The target is a Roadblock/LC7 family protein from the TACK group of archaea, and the sequence used may be one domain of it. Its binding site combines a hydrophobic patch, formed by helices and strands, with neighboring charged loops. The binder is a 117-residue nanobody. Every structure and outcome described here was computed, and none rests on a binding measurement.

Target sequence: MEPSGEFESLINDVKNSLGDSLISMKIFTSDGIILYSDSKQSPGEDFLVASFSAMAEISKSISAHLSLKEPSILLLEEGHFILIRRVIRDVILMVNVKGSYEDHLEAIAGILRRLSEFFH

Starting nanobody sequence: QVQLVESGGGLVQAGGSLRLSCAASGITVSSYVMAWYRQDPGKQRALVARIFVRGLLAYDDSVKGRFTISRDNAKNTVHLQMNSLKPEDTAVYYCNASDYRTDPDYWGQGTQVTVSS

Folding the sequences together gives this model.
Amino acid sequence: MEPSGEFESLINDVKNSLGDSLISMKIFTSDGIILYSDSKQSPGEDFLVASFSAMAEISKSISAHLSLKEPSILLLEEGHFILIRRVIRDVILMVNVKGSYEDHLEAIAGILRRLSEFFH
Amino acid sequence: QVQLVESGGGLVQAGGSLRLSCAASGITVSSYVMAWYRQDPGKQRALVARIFVRGLLAYDDSVKGRFTISRDNAKNTVHLQMNSLKPEDTAVYYCNASDYRTDPDYWGQGTQVTVSS
């Protein structure tokens, strides 16, 4: 399988694990390089990716200051949540998901594990 | 001991091409996230291209369609094919290797690329 095909297959599996609950997903580096985005791009996408990256970096700094390790950021809204989480090193996942975070814990843990293994 | 040695830089006219090479020893390039960075005078190094262990490619927008990163596992080398060069591409280019875990990155010495108009 071509390397880009292996990534596309992983992305499809990740999306299938959340099914109809998945509203949107992005994978990007903290310096703003987009590795995957399911939204075709509006001028606002660069702003969102930069904003999510800044949030992840601030969270990392706070966690280090408090001697914590693996921060996740949850933006909670009625009917859905947004998770922003460092997968490994500078690779960041953003998912917007219908329902509650608690109902998707196992799926999210599996997604993070598979992405971490892919990016090494 | 890990060593990354860049080569292939030089002076080229705008519109031309260069192929940078990064010869690695002490690591296997197929097991590391390999990248090319550039550094302008007085600035921090900026990512140009990256190839992940499983082969996913990432490029800075300014070089997409013009530059190609590739890995030659048999020669334990990484390349940056630079086409349609512009004066703005003038910089020192560095090879970078990361296991994407806890260890510090490895860096080469850099190779100068100068694009004249």
């Amino acid at each position: 399988m071509e390397p880009s095909g292996e990534f596309e297959s992983l992305i499809n599996d990740v999306k299938n694990s959340l099914g109809d609950s998945l509203i949107s997903m992005k994978i990007f580096t903290s310096d703003g390089i987009i590795l995957y985005s399911d939204s075709k791009q509006s001028p606002g996408e660069d702003f969102l990716v930069a904003s999510f990256s800044a949030m992840a970096e601030i969270s990392k700094s706070i966690s280090a200051h408090l001697s914590l390790k693996e921060p996740s950021i949850l933006l909670l809204e009625e009917g859905h949540f947004i998770l922003i989480r460092r997968v490994i090193r500078d690779v960041i996942l953003m998912v917007n998901v219908k329902g509650s975070y608690e109902d998707h814990l196992e799926a999210i843990a599996g997604i993070l594990r598979r992405l971490s293994e892919f990016f090494h | 001991q890990v060593q990354l040695v860049e080569s292939g830089g030089g002076l080229v006219q705008a519109g031309g091409s260069l192929r940078l090479s990064c010869a690695a020893s002490g690591i296997t390039v197929s097991s590391y996230v390999m990248a090319w960075y550039r550094q302008d005078p007085g600035k921090q190094r900026a990512l140009v291209a990256r190839i992940f262990v499983r082969g996913l490619l990432a490029y800075d927008d300014s070089v997409k369609g013009r530059f190609t990163i590739s890995r030659d596992n048999a020669k334990n080398t990484v390349h940056l094919q630079m086409n349609s060069l512009k004066p703005e591409d003038t910089a020192v280019y560095y090879c970078n290797a990361s296991d994407y875990r806890t260890d510090p990155d490895y860096w080469g010495q850099g190779t100068q690329v100068t694009v004249s108009s």

Residues are numbered sequentially along each chain, without an antibody numbering scheme. In the starting model, Phe52 and Leu56 of the nanobody's CDR2 loop covered the target's hydrophobic patch of Phe7, Leu35, Phe118 and Phe119. Beside them, Arg50 and Arg54 formed salt bridges with target Asp90 and Glu6, respectively. From CDR3, Ser98, Tyr100 and Asp105 gathered around target Arg89 and Asp90, while Arg101 met target His120. Each variant was compared with the parent sequence, meaning the best design up to that point.

The edit p.Arg54Lys, in CDR2, left predicted binding essentially unchanged. Like arginine, lysine formed a salt bridge with target Glu6 and rested against target Phe118. Both side chains carry a positive charge at the end of a long aliphatic stem, which probably explains the equivalence. The parent sequence kept Arg54.

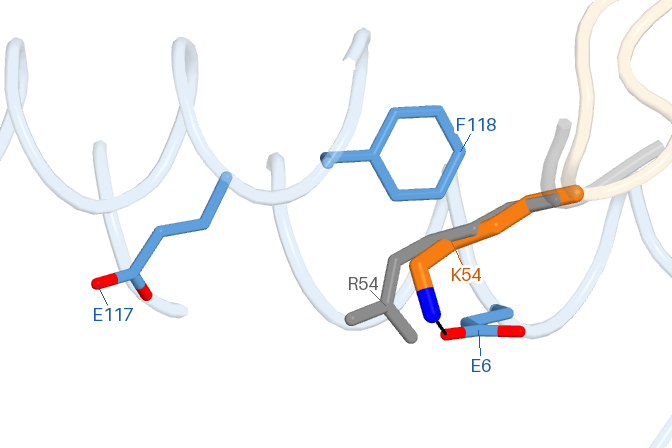
Close-up of p.Arg54Lys, with the old side chain in gray, the new one in orange, and target Glu6, Glu117 and Phe118 in blue. Dashes in these pictures mark polar contacts in a single prediction; the discussion ignores those that don't recur across predictions.

The neighboring CDR2 edit, p.Val53Tyr, was strongly disfavored by the calculation. Valine had only grazed target His120, yet with tyrosine the nanobody could not be placed on the target with confidence. The large ring may have crowded the interface or disturbed the loop, but there were no reliable contacts from which to judge.

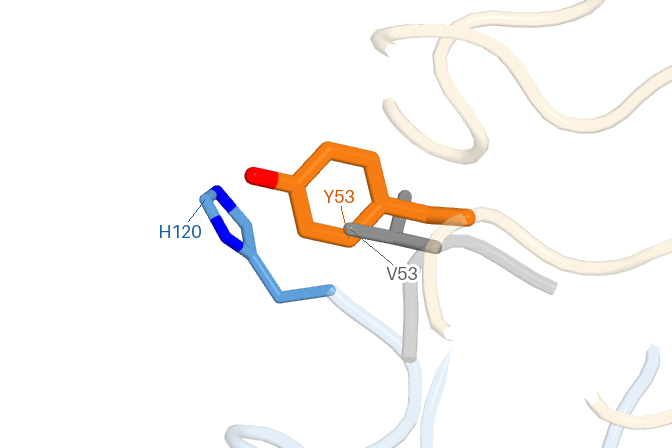
The edit p.Val53Tyr, shown with target His120.

In CDR3, p.Ser98Glu gave a poorer predicted binder. Serine had hydrogen-bonded to target Arg89. Glutamate lay against that arginine but brought its negative charge close to target Asp90, and the hydrogen bond from nanobody Tyr100 to Asp90 disappeared. Charge repulsion and added bulk could both have contributed.

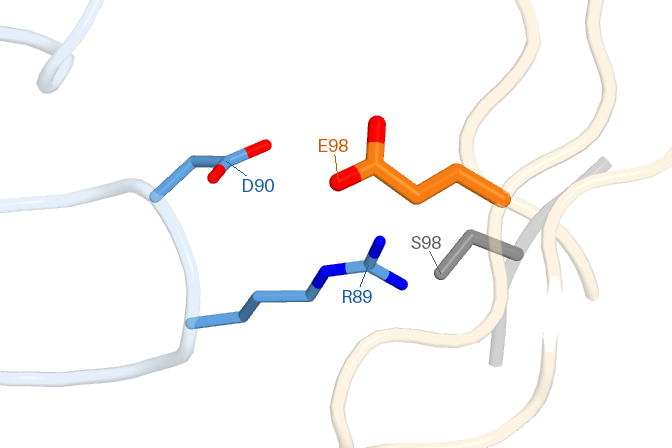
The edit p.Ser98Glu, shown with target Arg89 and Asp90.

The variant carrying p.Ser31Leu in CDR1 ranked about level with the parent sequence. Neither serine nor leucine made lasting contact with the target, so the added hydrophobic surface apparently had nothing to cover. A hydrogen bond appeared elsewhere, between nanobody Asp61 and target Gln41, without evident benefit. The edit was not kept.

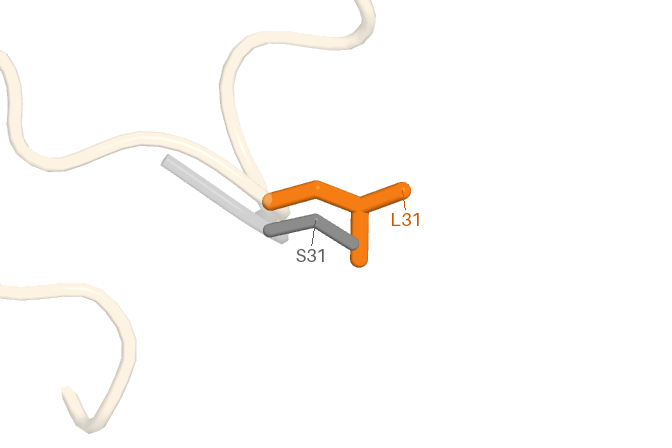
The edit p.Ser31Leu, with no target residue near enough to be drawn.

With p.Ser98Ala, predicted binding was improved, and this variant became the parent sequence. Alanine gave up serine's hydrogen bond to target Arg89 and only brushed that residue, while nanobody Leu47 gained contact with target Asp31. The hydrogen bond was evidently dispensable. A small nonpolar side chain may have let CDR3 settle more comfortably, although the contacts alone did not establish this.

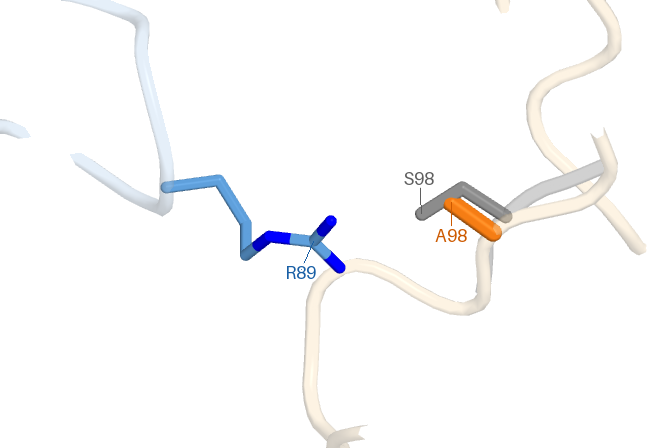
The edit p.Ser98Ala, shown with target Arg89.

The CDR2 edit p.Phe52Tyr was computed to be neutral. Phenylalanine had lain against target Leu35 and Phe119, whereas tyrosine kept only the contact with Phe119. The retained aromatic ring was probably sufficient, and the hydroxyl offered no net advantage. Phe52 stayed in the parent sequence.

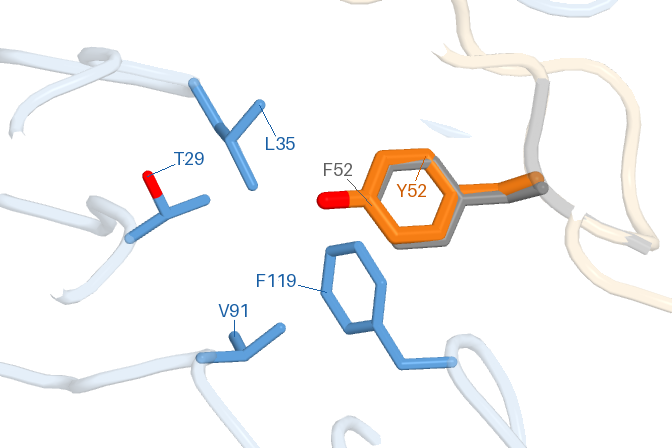
The edit p.Phe52Tyr, shown with target Thr29, Leu35, Val91 and Phe119.

The variant with p.Asp105Trp in CDR3 ranked worse. Aspartate had formed a salt bridge with target Arg89, which tryptophan scarcely reached. Nanobody Phe52 gained contact with target Val91, and Tyr100 gained a backbone hydrogen bond to Arg89, but these apparently did not make up for the lost charge pair.

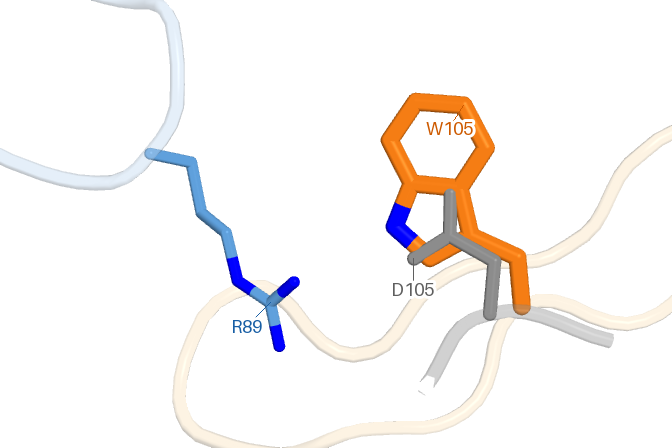
The edit p.Asp105Trp, shown with target Arg89.

Predicted binding was sharply reduced by p.Asp99Gly, also in CDR3. Aspartate had made only slight contact with target Arg89. Glycine formed a backbone hydrogen bond to it, and nanobody Phe52 reached target Val91, but the losses spread along the loop. Tyr100 lost its hydrogen bond to target Asp90, Arg101 its packing with His120, and Asp105 its salt bridge with Arg89. This suggested that Asp99 helped hold CDR3 in a shape that flexible glycine could not maintain.

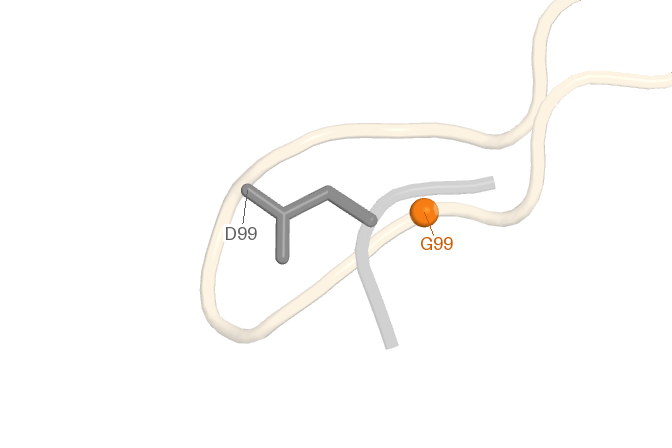
The edit p.Asp99Gly, with no target residue close enough to appear.

At the adjacent position, p.Tyr100Ser was computed to be unfavorable. Tyrosine had rested against target Ile88 and Arg89 while hydrogen-bonding to Asp90. Serine retained only the Ile88 contact, although nanobody Phe52 again reached target Val91. Serine also has a hydroxyl, but it presumably lacked the reach and broad surface that the ring supplied.

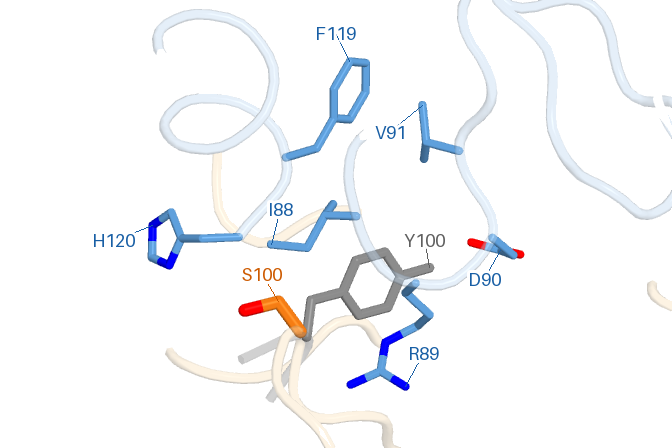
The edit p.Tyr100Ser, shown with target Ile88, Arg89, Asp90, Val91, Phe119 and His120.

The calculation neither favored nor disfavored p.Tyr59Met in CDR2. Both side chains merely skimmed target Ile33, consistent with a tolerant position at the rim of the interface. New contacts from nanobody Ala58 to target Ile33 and from Phe52 to target Val91 brought no clear gain, and Tyr59 was retained.

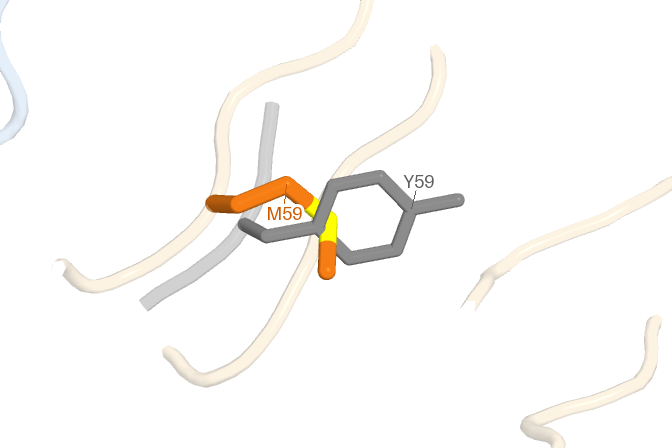
The edit p.Tyr59Met, with no target residue within drawing range.

The CDR3 edit p.Pro104Val produced a better predicted binder and was carried forward alongside Ala98 in the new parent sequence. Proline had made no persistent contact with the target, and valine touched target Arg89 only lightly, which hardly explained the gain. Removing proline's backbone constraint may have helped the flanking Asp103 and Asp105 face that arginine.

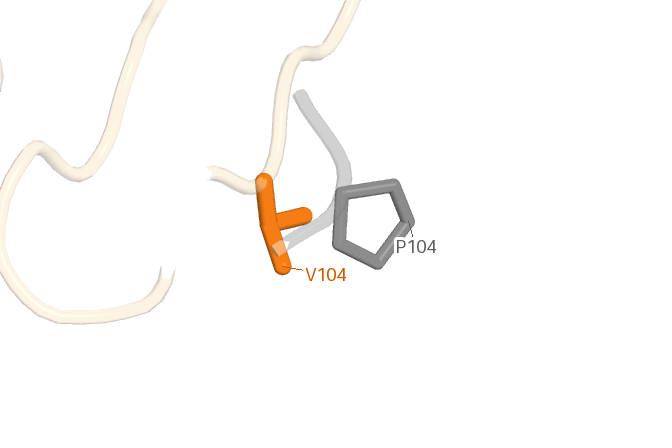
The edit p.Pro104Val, with no target residue near enough to be shown.

When p.Arg54Lys was made in this new parent sequence, it again ranked about the same. Here arginine also hydrogen-bonded to the backbone of target Phe118. Lysine lacked that bond but preserved the salt bridge with target Glu6 and lay against both Glu6 and Phe118. Charge and reach seemed to matter more than the backbone bond, and Arg54 remained.

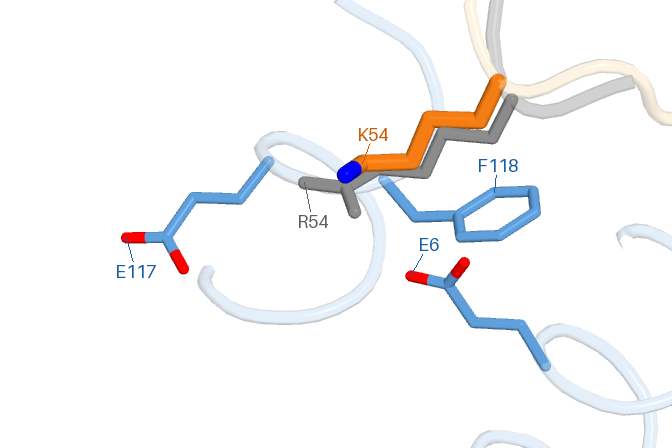
The edit p.Arg54Lys, shown with target Glu6, Glu117 and Phe118.

The variant bearing p.Phe52Ala ranked far worse. The ring that had covered target Leu35 and Phe119 was cut back to a methyl group, and no dependable model of the complex emerged. Together with the tolerance of tyrosine, this suggested that a large side chain at position 52 anchored CDR2 on the hydrophobic patch.

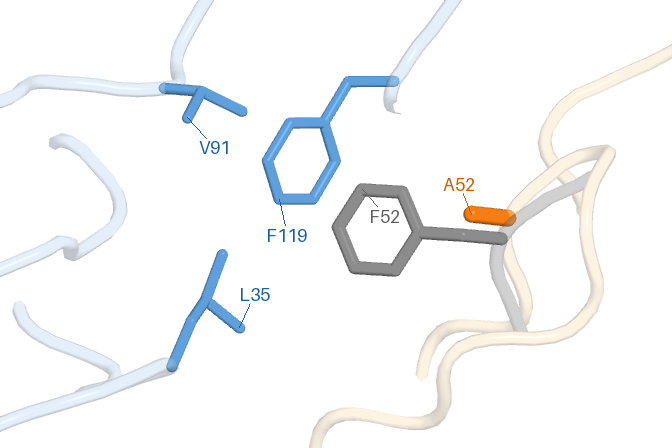
The edit p.Phe52Ala, shown with target Leu35, Val91 and Phe119.

Predicted binding was little changed by p.Arg101Leu in CDR3. Arginine and leucine each lay against target His120. The contact therefore seemed to depend on the hydrocarbon part of the side chain, with no need for a positive charge. The parent sequence kept Arg101.

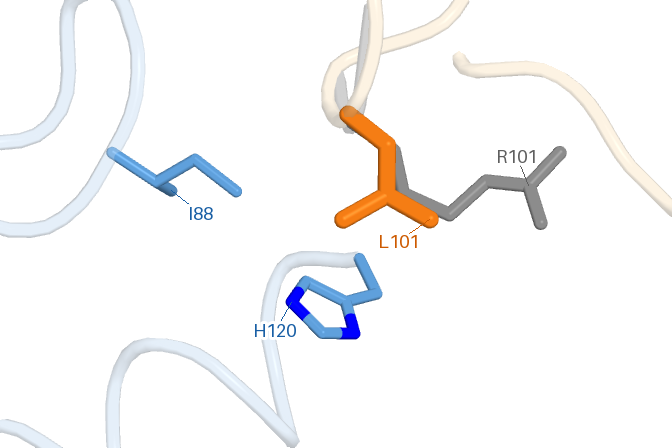
The edit p.Arg101Leu, shown with target Ile88 and His120.

The edit p.Ala98Leu was computed to be highly unfavorable. Leucine made fuller contact with target Arg89 than alanine had, but nanobody Tyr100 lost its packing with Arg89, and Arg101 its packing with target His120. New contacts from nanobody Phe52 to target Val91, Arg54 to the Glu117 backbone, and Asp103 to Lys60 did not compensate. Since both charged glutamate and nonpolar leucine fared poorly here, limited room was the simplest common explanation.

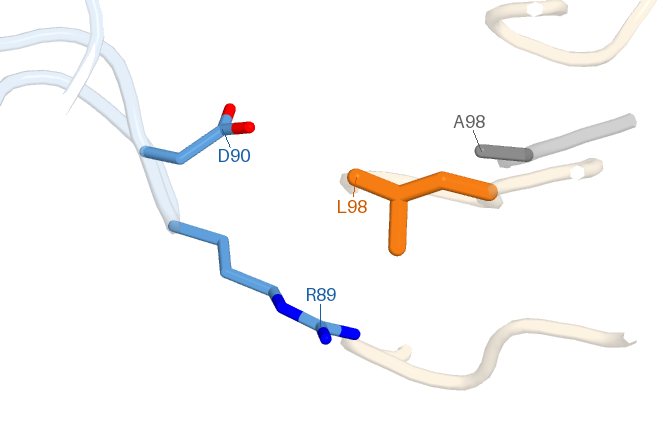
The edit p.Ala98Leu, shown with target Arg89 and Asp90.

The calculation disfavored p.Asp105Asn. Asparagine is close to aspartate in size but uncharged, and the salt bridge with target Arg89 gave way to a glancing contact. Nanobody Asp103 also lost its salt bridge with Arg89, while Asp99 gained a backbone hydrogen bond to it. Read alongside the tryptophan variant, this pointed to negative charge as the useful property at position 105.

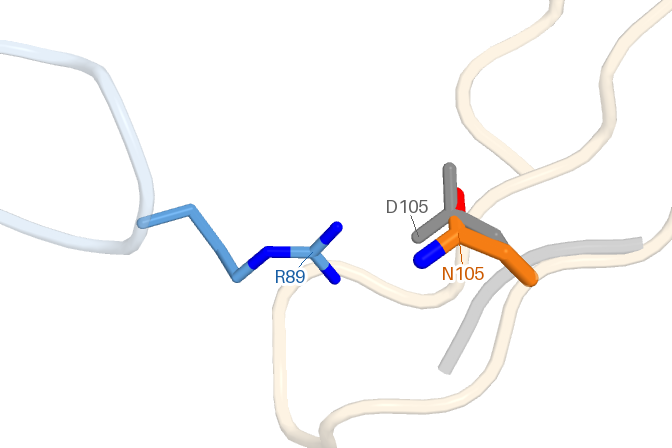
The edit p.Asp105Asn, shown with target Arg89.

The variant with p.Phe52Ile was a much poorer predicted binder. Phenylalanine's contacts with target Leu35 and Phe119 had no reliable counterpart, because the placement of the nanobody became uncertain. Isoleucine is hydrophobic, but it is shorter than phenylalanine and branches close to the backbone. The position appeared to need the reach and flat face of an aromatic ring.

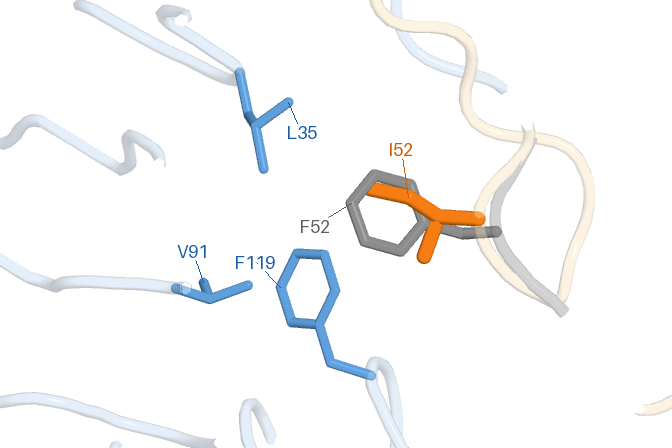
The edit p.Phe52Ile, shown with target Leu35, Val91 and Phe119.

The best design overall carried p.Ser98Ala and p.Pro104Val. It ranked far better than the starting nanobody, and its interface was predicted with confidence.

Final nanobody sequence: QVQLVESGGGLVQAGGSLRLSCAASGITVSSYVMAWYRQDPGKQRALVARIFVRGLLAYDDSVKGRFTISRDNAKNTVHLQMNSLKPEDTAVYYCNAADYRTDVDYWGQGTQVTVSS

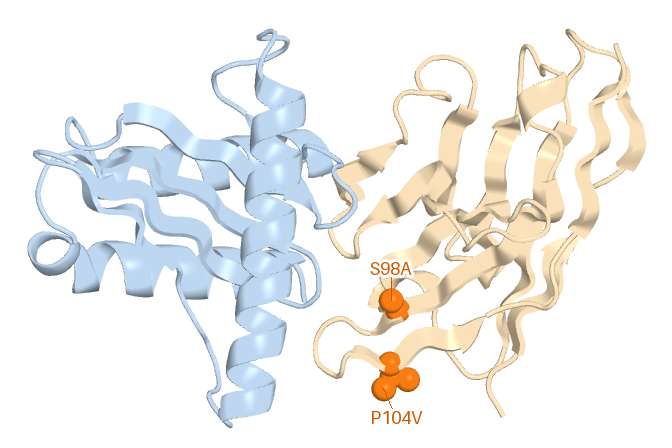
The whole final complex, with the target in pale blue, the nanobody in pale orange, and the side chains that differ from the start as orange spheres.

Against this target, the predictions favored hydrophobic anchoring by CDR2, flanked by complementary charges. Nanobody position 52 needed an aromatic side chain, phenylalanine or tyrosine, against target Phe119. Position 54 accepted either arginine or lysine opposite target Glu6. Leu56, on target Phe7, Phe118 and Phe119, and Arg50, paired with target Asp90, also belonged to the modelled interface, but neither was varied.

In CDR3, the predictions favored a negative charge at position 105 facing target Arg89, which Asp103 also engaged, and tyrosine at 100 spanning target Ile88, Arg89 and Asp90. They preferred small alanine at 98, aspartate over glycine at 99, and valine over proline at 104, probably for reasons of fit and loop shape. Positions 31, 59 and 101 tolerated the substitutions tried. The changes to avoid, according to the calculation, were removing the ring at 52 or 100, adding bulk at 53 or 98, placing glycine at 99, and neutralizing 105.